Mutations in a minibinder modeled against a bacterial adenine DNA glycosylase

The target was a bacterial adenine DNA glycosylase, a type of DNA repair enzyme that removes mispaired adenine. The site comprised the hydrophobic face of its N-terminal helix, that helix's polar end, and a neighboring patch of loop and helix. All structures and binding outcomes here were computed, not measured.

Target sequence: MSSLIFAILAERLVDWHTRHQRNLPWRDAPAGRRDPYRVWISEIMLQQTRVETVVDYFERWMARFPTVDALAAADLQDVLKQWEGLGYYARARNLHKAAQRIVGEHGGQVPDSRAAILALPGIGAYTAGAILSLAYARPRPLHRRRHCQPQHGPARANS

Starting binder, 65 residues: MIFDIDPFRLEIAYTPININDSYAAVSLFDDKTGELKLYILLEIEKKKTDEFTNFAVEQVRELAQ

The binder met the site with a β-sheet, a loop and a helix. Each mutant was built from and compared with the current lead, initially the starting design. Residues belong to the binder unless marked as the target's.

The first mutant combined F8H, I40V and E43V, and it scored above the starting design. Like the phenylalanine, H8 lay against target F6, and it also reached target M1. V40 kept target L13 while exchanging its other partners, and V26 joined it there. V43 lost the glutamate's contacts with target Y126 but retained the backbone hydrogen bond to target H17. No mutation could be credited alone, and all three were carried forward.

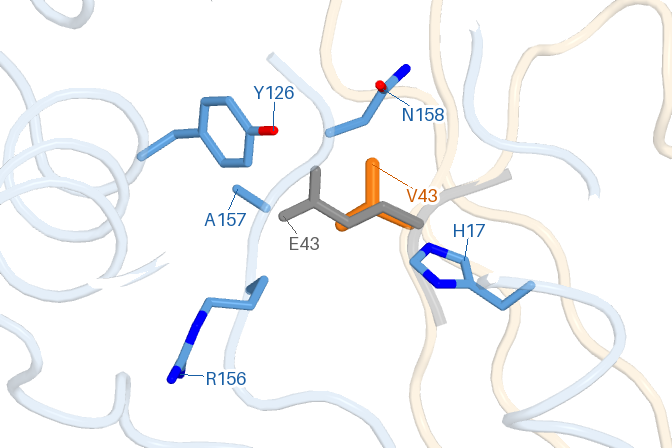
E43V near target H17 and Y126, with the old side chain gray, the new one orange and target residues blue. Each close-up shows one of several predicted models, with close polar atoms joined by dashes; the discussion ignores those that don't recur across predictions.

With N18H, V43Y and L63S, predicted affinity fell sharply, and no reliable complex emerged. In the current lead, N18 touched target L46 and Q47, V43 bonded to target H17 through its backbone, and helix residue L63 covered target I5, I8 and L9. Serine was probably too small and polar for that hydrophobic patch.

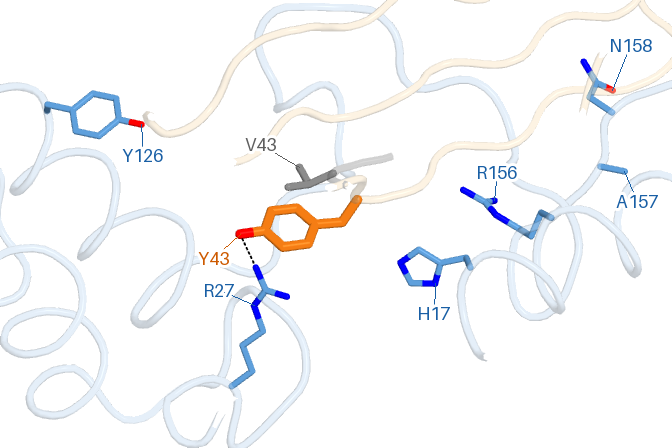
V43Y with target H17, R27 and Y126.

H8R, I44A and Q59M had a strongly negative predicted effect, leaving the binding mode uncertain. H8 had rested on target M1 and F6, and I44 on target W16. Alanine offers a tryptophan little surface, and methionine could not be expected to replace the hydrogen bond from Q59 to target R12.

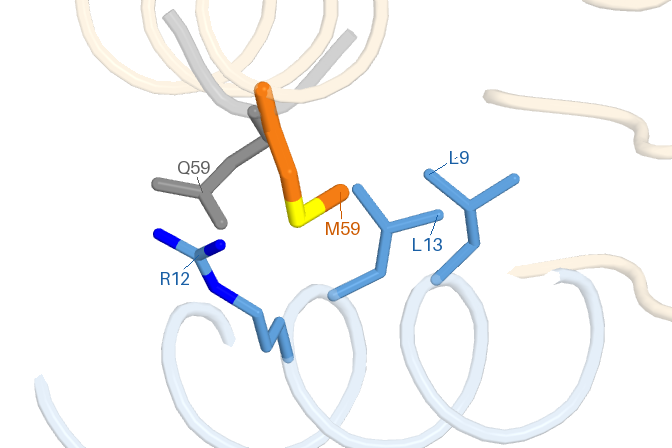
Q59M with target L9, R12 and L13.

The mutant carrying L38I, E51K and F55L scored far below the current lead and could not be placed with confidence. L38 had contacted target L9 and A10, while E51 and F55 both met target W16. Reversing the charge at E51 may have cost its hydrogen bond to target H20, and leucine lacks the broad aromatic face of F55.

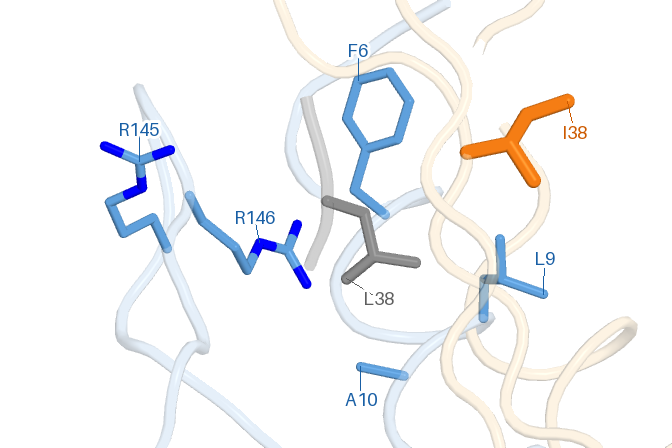
L38I laid onto the earlier design's pose, with target F6, L9 and A10.

Y39I, E51L and A56K also lowered predicted affinity greatly, with no dependable pose. Y39 had lain against target R144 and R145, and A56 had grazed target L13, where a long, charged lysine might fit poorly. Leucine at 51 had no polar group to offer target H20.

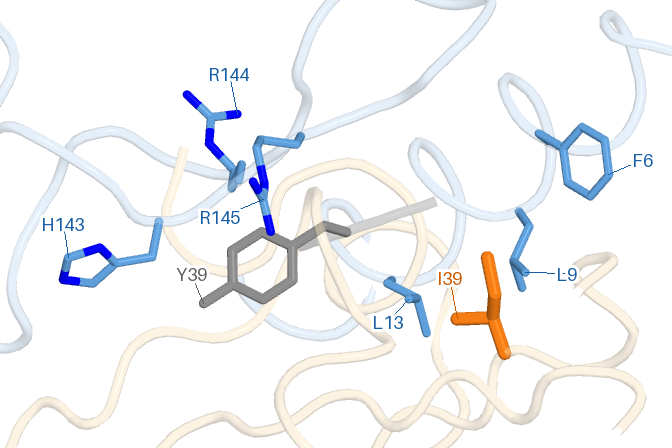
Y39I laid onto the earlier design's pose, with target R144 and R145.

For I17D, N20L and Y39D, the predicted effect was large and negative, and the pose was unresolved. Loop residue N20 had hydrogen-bonded to the backbone of target L46, T49 and V51, which a leucine side chain cannot do. The aspartates put charge where I17 had met target Y126 and Y39 had met target R144 and R145.

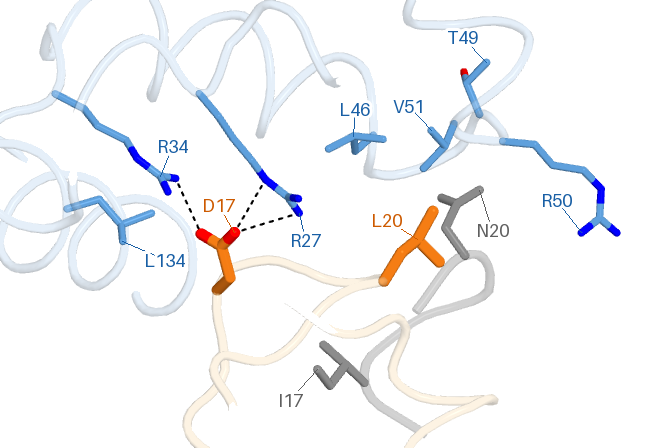
N20L and I17D with target L46, T49, R50 and V51.

Predicted affinity rose with I17V, E35R and V40I. V17 kept the contact with target Y126, and neither loop residue at 35 touched the target steadily. The restored I40 covered target A10 and L13 but no longer reached target H152, and V26 left target L13. These contacts did not explain the gain. The mutant became the current lead.

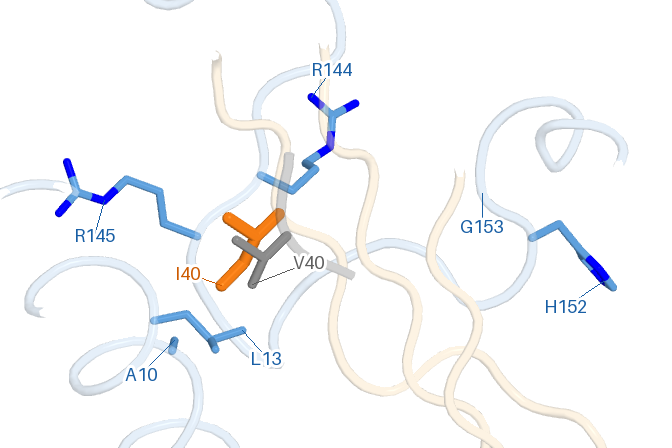
V40I with target A10, L13 and H152.

L36S, F52M and A56D together scored far lower and yielded no trustworthy complex. L36 had made no lasting target contact, whereas F52 had packed against target L13 and W16. Losing that ring while placing a charge at 56, near target L13, plausibly disturbed the hydrophobic center of the interface.

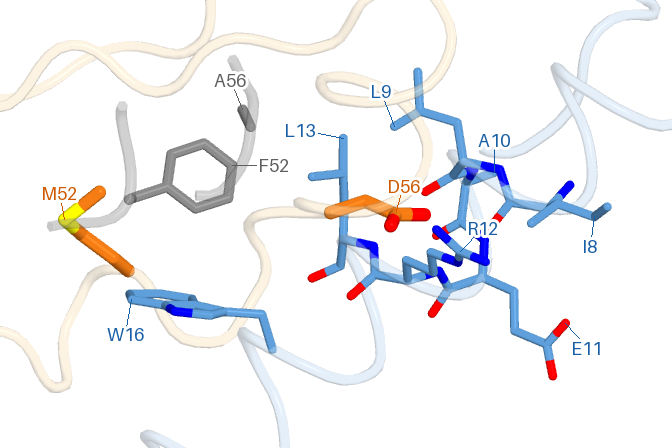
F52M and A56D laid onto the earlier design's pose, with target L13 and W16.

N18S, L28Y and L38T produced a steep fall in predicted affinity. The binder adopted a different pose, with S18 hydrogen-bonding to target E43 and, through backbone, target Y126, instead of touching target L46 and Q47. Y28 still met target F6, but T38 lost target L9. The new hydrogen bonds apparently did not compensate.

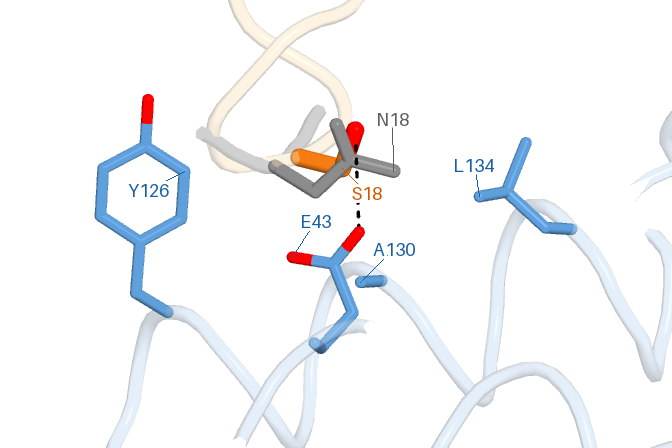
N18S with target E43 and Y126, the old binder laid onto the new pose.

The predicted effect of A13F, L28G and F52V was negative. Position 13 remained without a steady partner, G28 only brushed target F6, and V52 kept target W16 but lost target L13. As the pose shifted, L10 reached target F6 and L9 while K37 and L38 left them. The smaller residues probably covered the target helix less well.

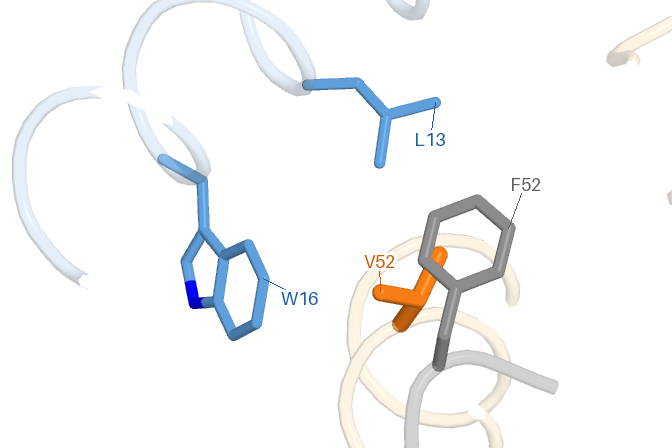
F52V with target L13 and W16.

N20D, V60I and L63V scored far below the current lead. In a shifted pose, D20 gained a salt bridge to target R50 but lost the hydrogen bonds to target L46 and T49 and sat near the like-charged target E52. Unlike asparagine, aspartate's side chain cannot normally donate to backbone carbonyls. I60 retained target L9, while V63 reached only target I5.

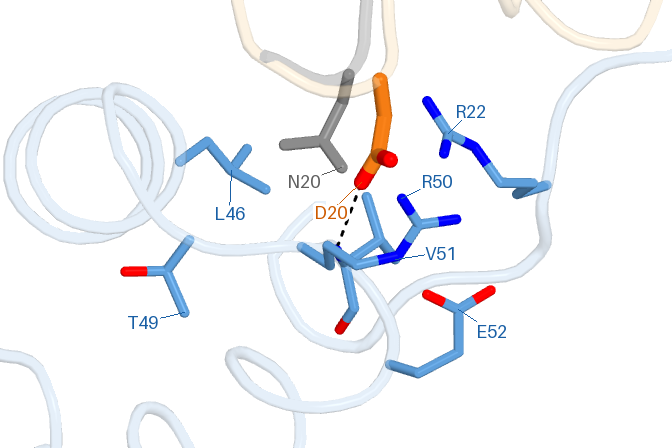
N20D with target L46, T49, R50, V51 and E52.

Predicted affinity dropped markedly with R35E, Y39R and E45D, and the binder moved. Position 35 still lacked a steady contact. R39 gave up the tyrosine's packing on target L142 and R144 for glancing contacts, perhaps repelled by this arginine-rich segment. The shorter D45 kept the salt bridge to target R22 but no longer packed against it.

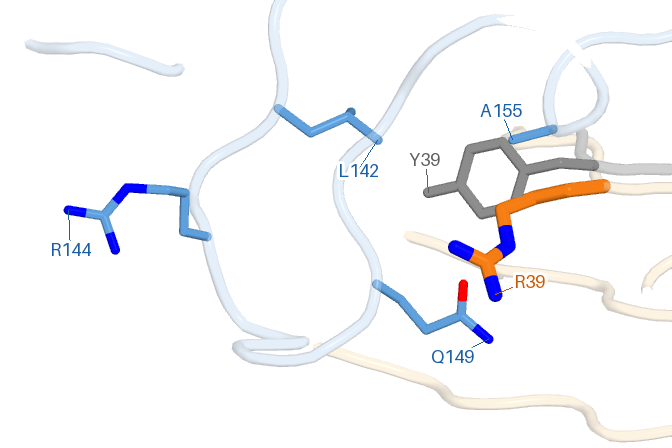
Y39R with target L142, R144, Q149 and A155.

V17I, K48V and L63Y had a strongly negative predicted effect. I17 still met target Y126, V48 settled against target W16, and Y63 kept the leucine's partners while adding a hydrogen bond to target R12. Elsewhere, N18 lost target L46, L38 lost target L9, and E51 lost its bond to target H20. Those losses may have outweighed the local gains.

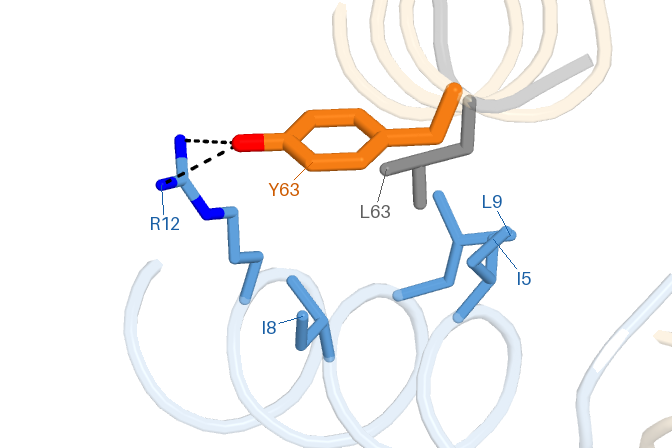
L63Y with target I5, I8, L9 and R12.

The combination Y23K, L28Y and Y39F scored below the current lead. Y23 had packed on target Y126 and R140, but K23 held neither, and F39 kept target L142 without target R144. Y28 stayed on target F6, which H8 left as the pose shifted. The two original tyrosines seemed better suited to lying against arginines.

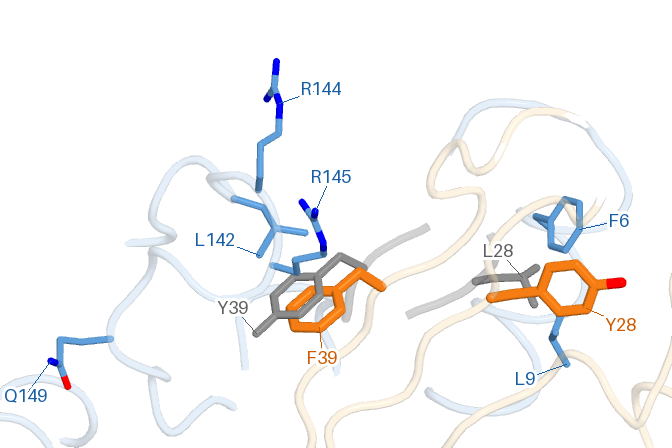
Y39F and L28Y with target F6, L142 and R144.

With E11W, I19Q and R35H, predicted affinity fell substantially. Positions 11 and 35 had no steady contact before or after. Q19 kept target Q48 and T49 but lost target R50, and in the shifted pose N20 lost its bond to target L46 and H8 left target F6. Isoleucine may have helped seat this loop.

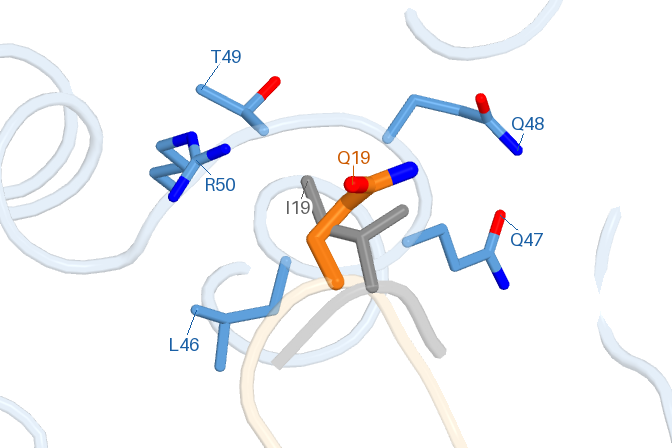
I19Q with target Q48, T49 and R50.

A13S, F29Y and E45Y scored far lower than the current lead. Neither 13 nor 29 engaged the target in either form. Y45 packed on target R22 and V51 and hydrogen-bonded to target E52, but it forfeited the salt bridge to target R22, suggesting that the charge was worth more than the added surface.

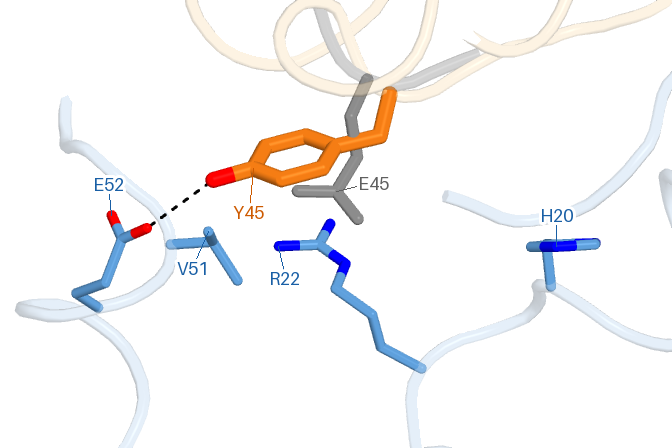
E45Y with target R22, V51 and E52.

The predicted effect of I2L, A13Y and I44T was large and negative. Positions 2 and 13 remained free of steady contacts. T44 exchanged packing on target W16 for a hydrogen bond to target H17, and the shifted pose separated E51 from target H20 and H8 from target F6. As with alanine earlier, reduced hydrophobic cover of target W16 was a possible cause.

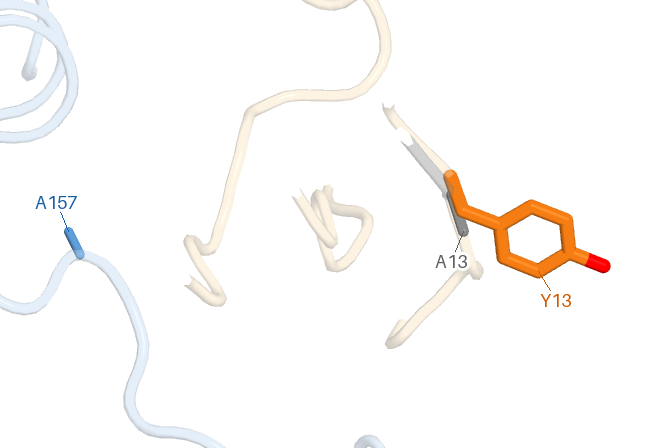
A13Y with target A157.

A13R, L36A and L63D lowered predicted affinity sharply. Positions 13 and 36 again had no stable partner. D63 abandoned target I5, I8 and L9 for a salt bridge to target R12, while E62 lost its own bridge to that arginine and the pose moved. Hydrophobic packing was thus given up with no net gain in charge pairing.

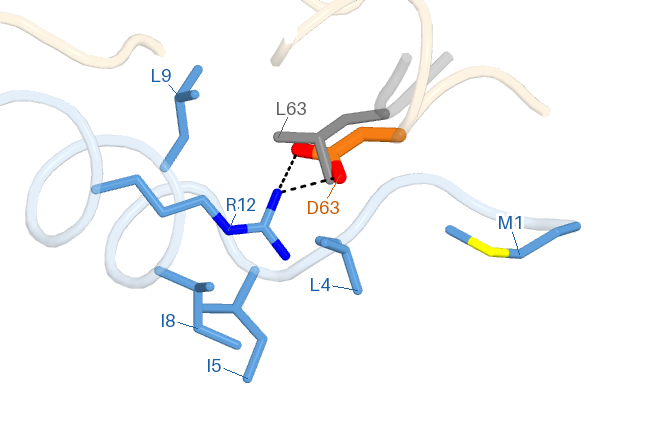
L63D with target I5, I8, L9 and R12.

H8Q, I19F and V60Q scored far below the current lead. Q8 still met target F6, and F19 kept target Q48, T49 and R50. The clearest change was that the polar Q60 scarcely reached target L9, against which valine had packed, although this may not account for so large a drop.

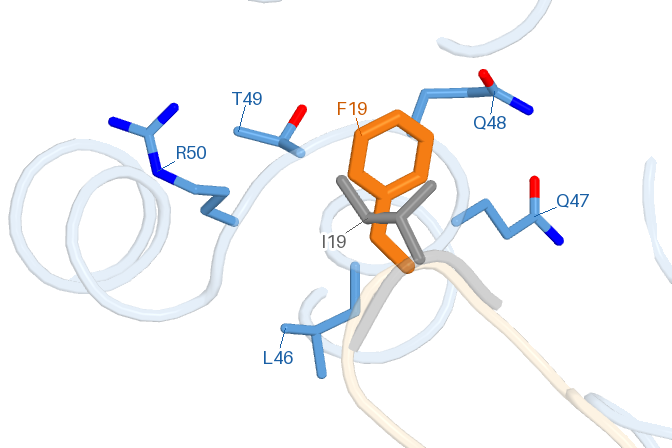
I19F with target L46, Q47, Q48, T49 and R50.

The best design was the seventh mutant, which scored above the start and had a confidently predicted interface. It differed from the start by F8H, I17V, E35R and E43V.

Final binder: MIFDIDPHRLEIAYTPVNINDSYAAVSLFDDKTGRLKLYILLVIEKKKTDEFTNFAVEQVRELAQ

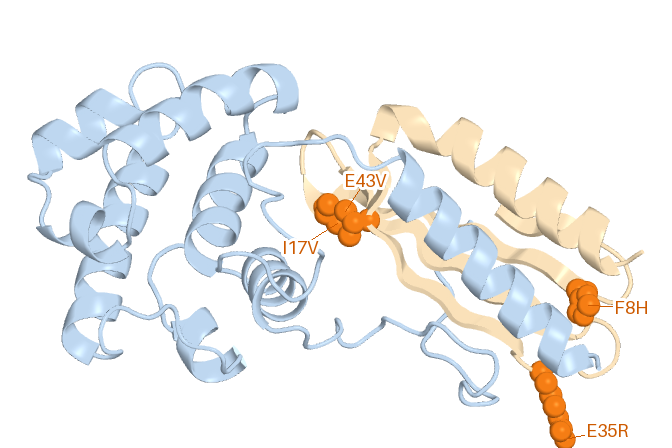
The final complex, with the target pale blue, the binder pale orange and side chains that differ from the start as orange spheres.

Because mutations always came in groups, preferences at individual positions were inferences. The predictions favored close-fitting hydrophobic cover of the target's N-terminal helix: aromatic F52 and F55 over target L13 and W16, I44 against target W16, L38 and V60 on target L9, and L28 with H8 on target F6. Position 63 appeared to need leucine's size and shape, since mutants with smaller, charged or aromatic residues there all scored far lower.

Around this core, the predictions favored I19 and the neutral amide of N20 against target L46 to V51, tyrosines at 23 and 39 beside target R140 and R144, and valines at 17 and 43. The favored polar partners were E45 for target R22, E51 for target H20, and Q59 and E62 for target R12. They disfavored shrinking or charging the hydrophobic residues, replacing N20, and trading established contacts for a new hydrogen bond or salt bridge.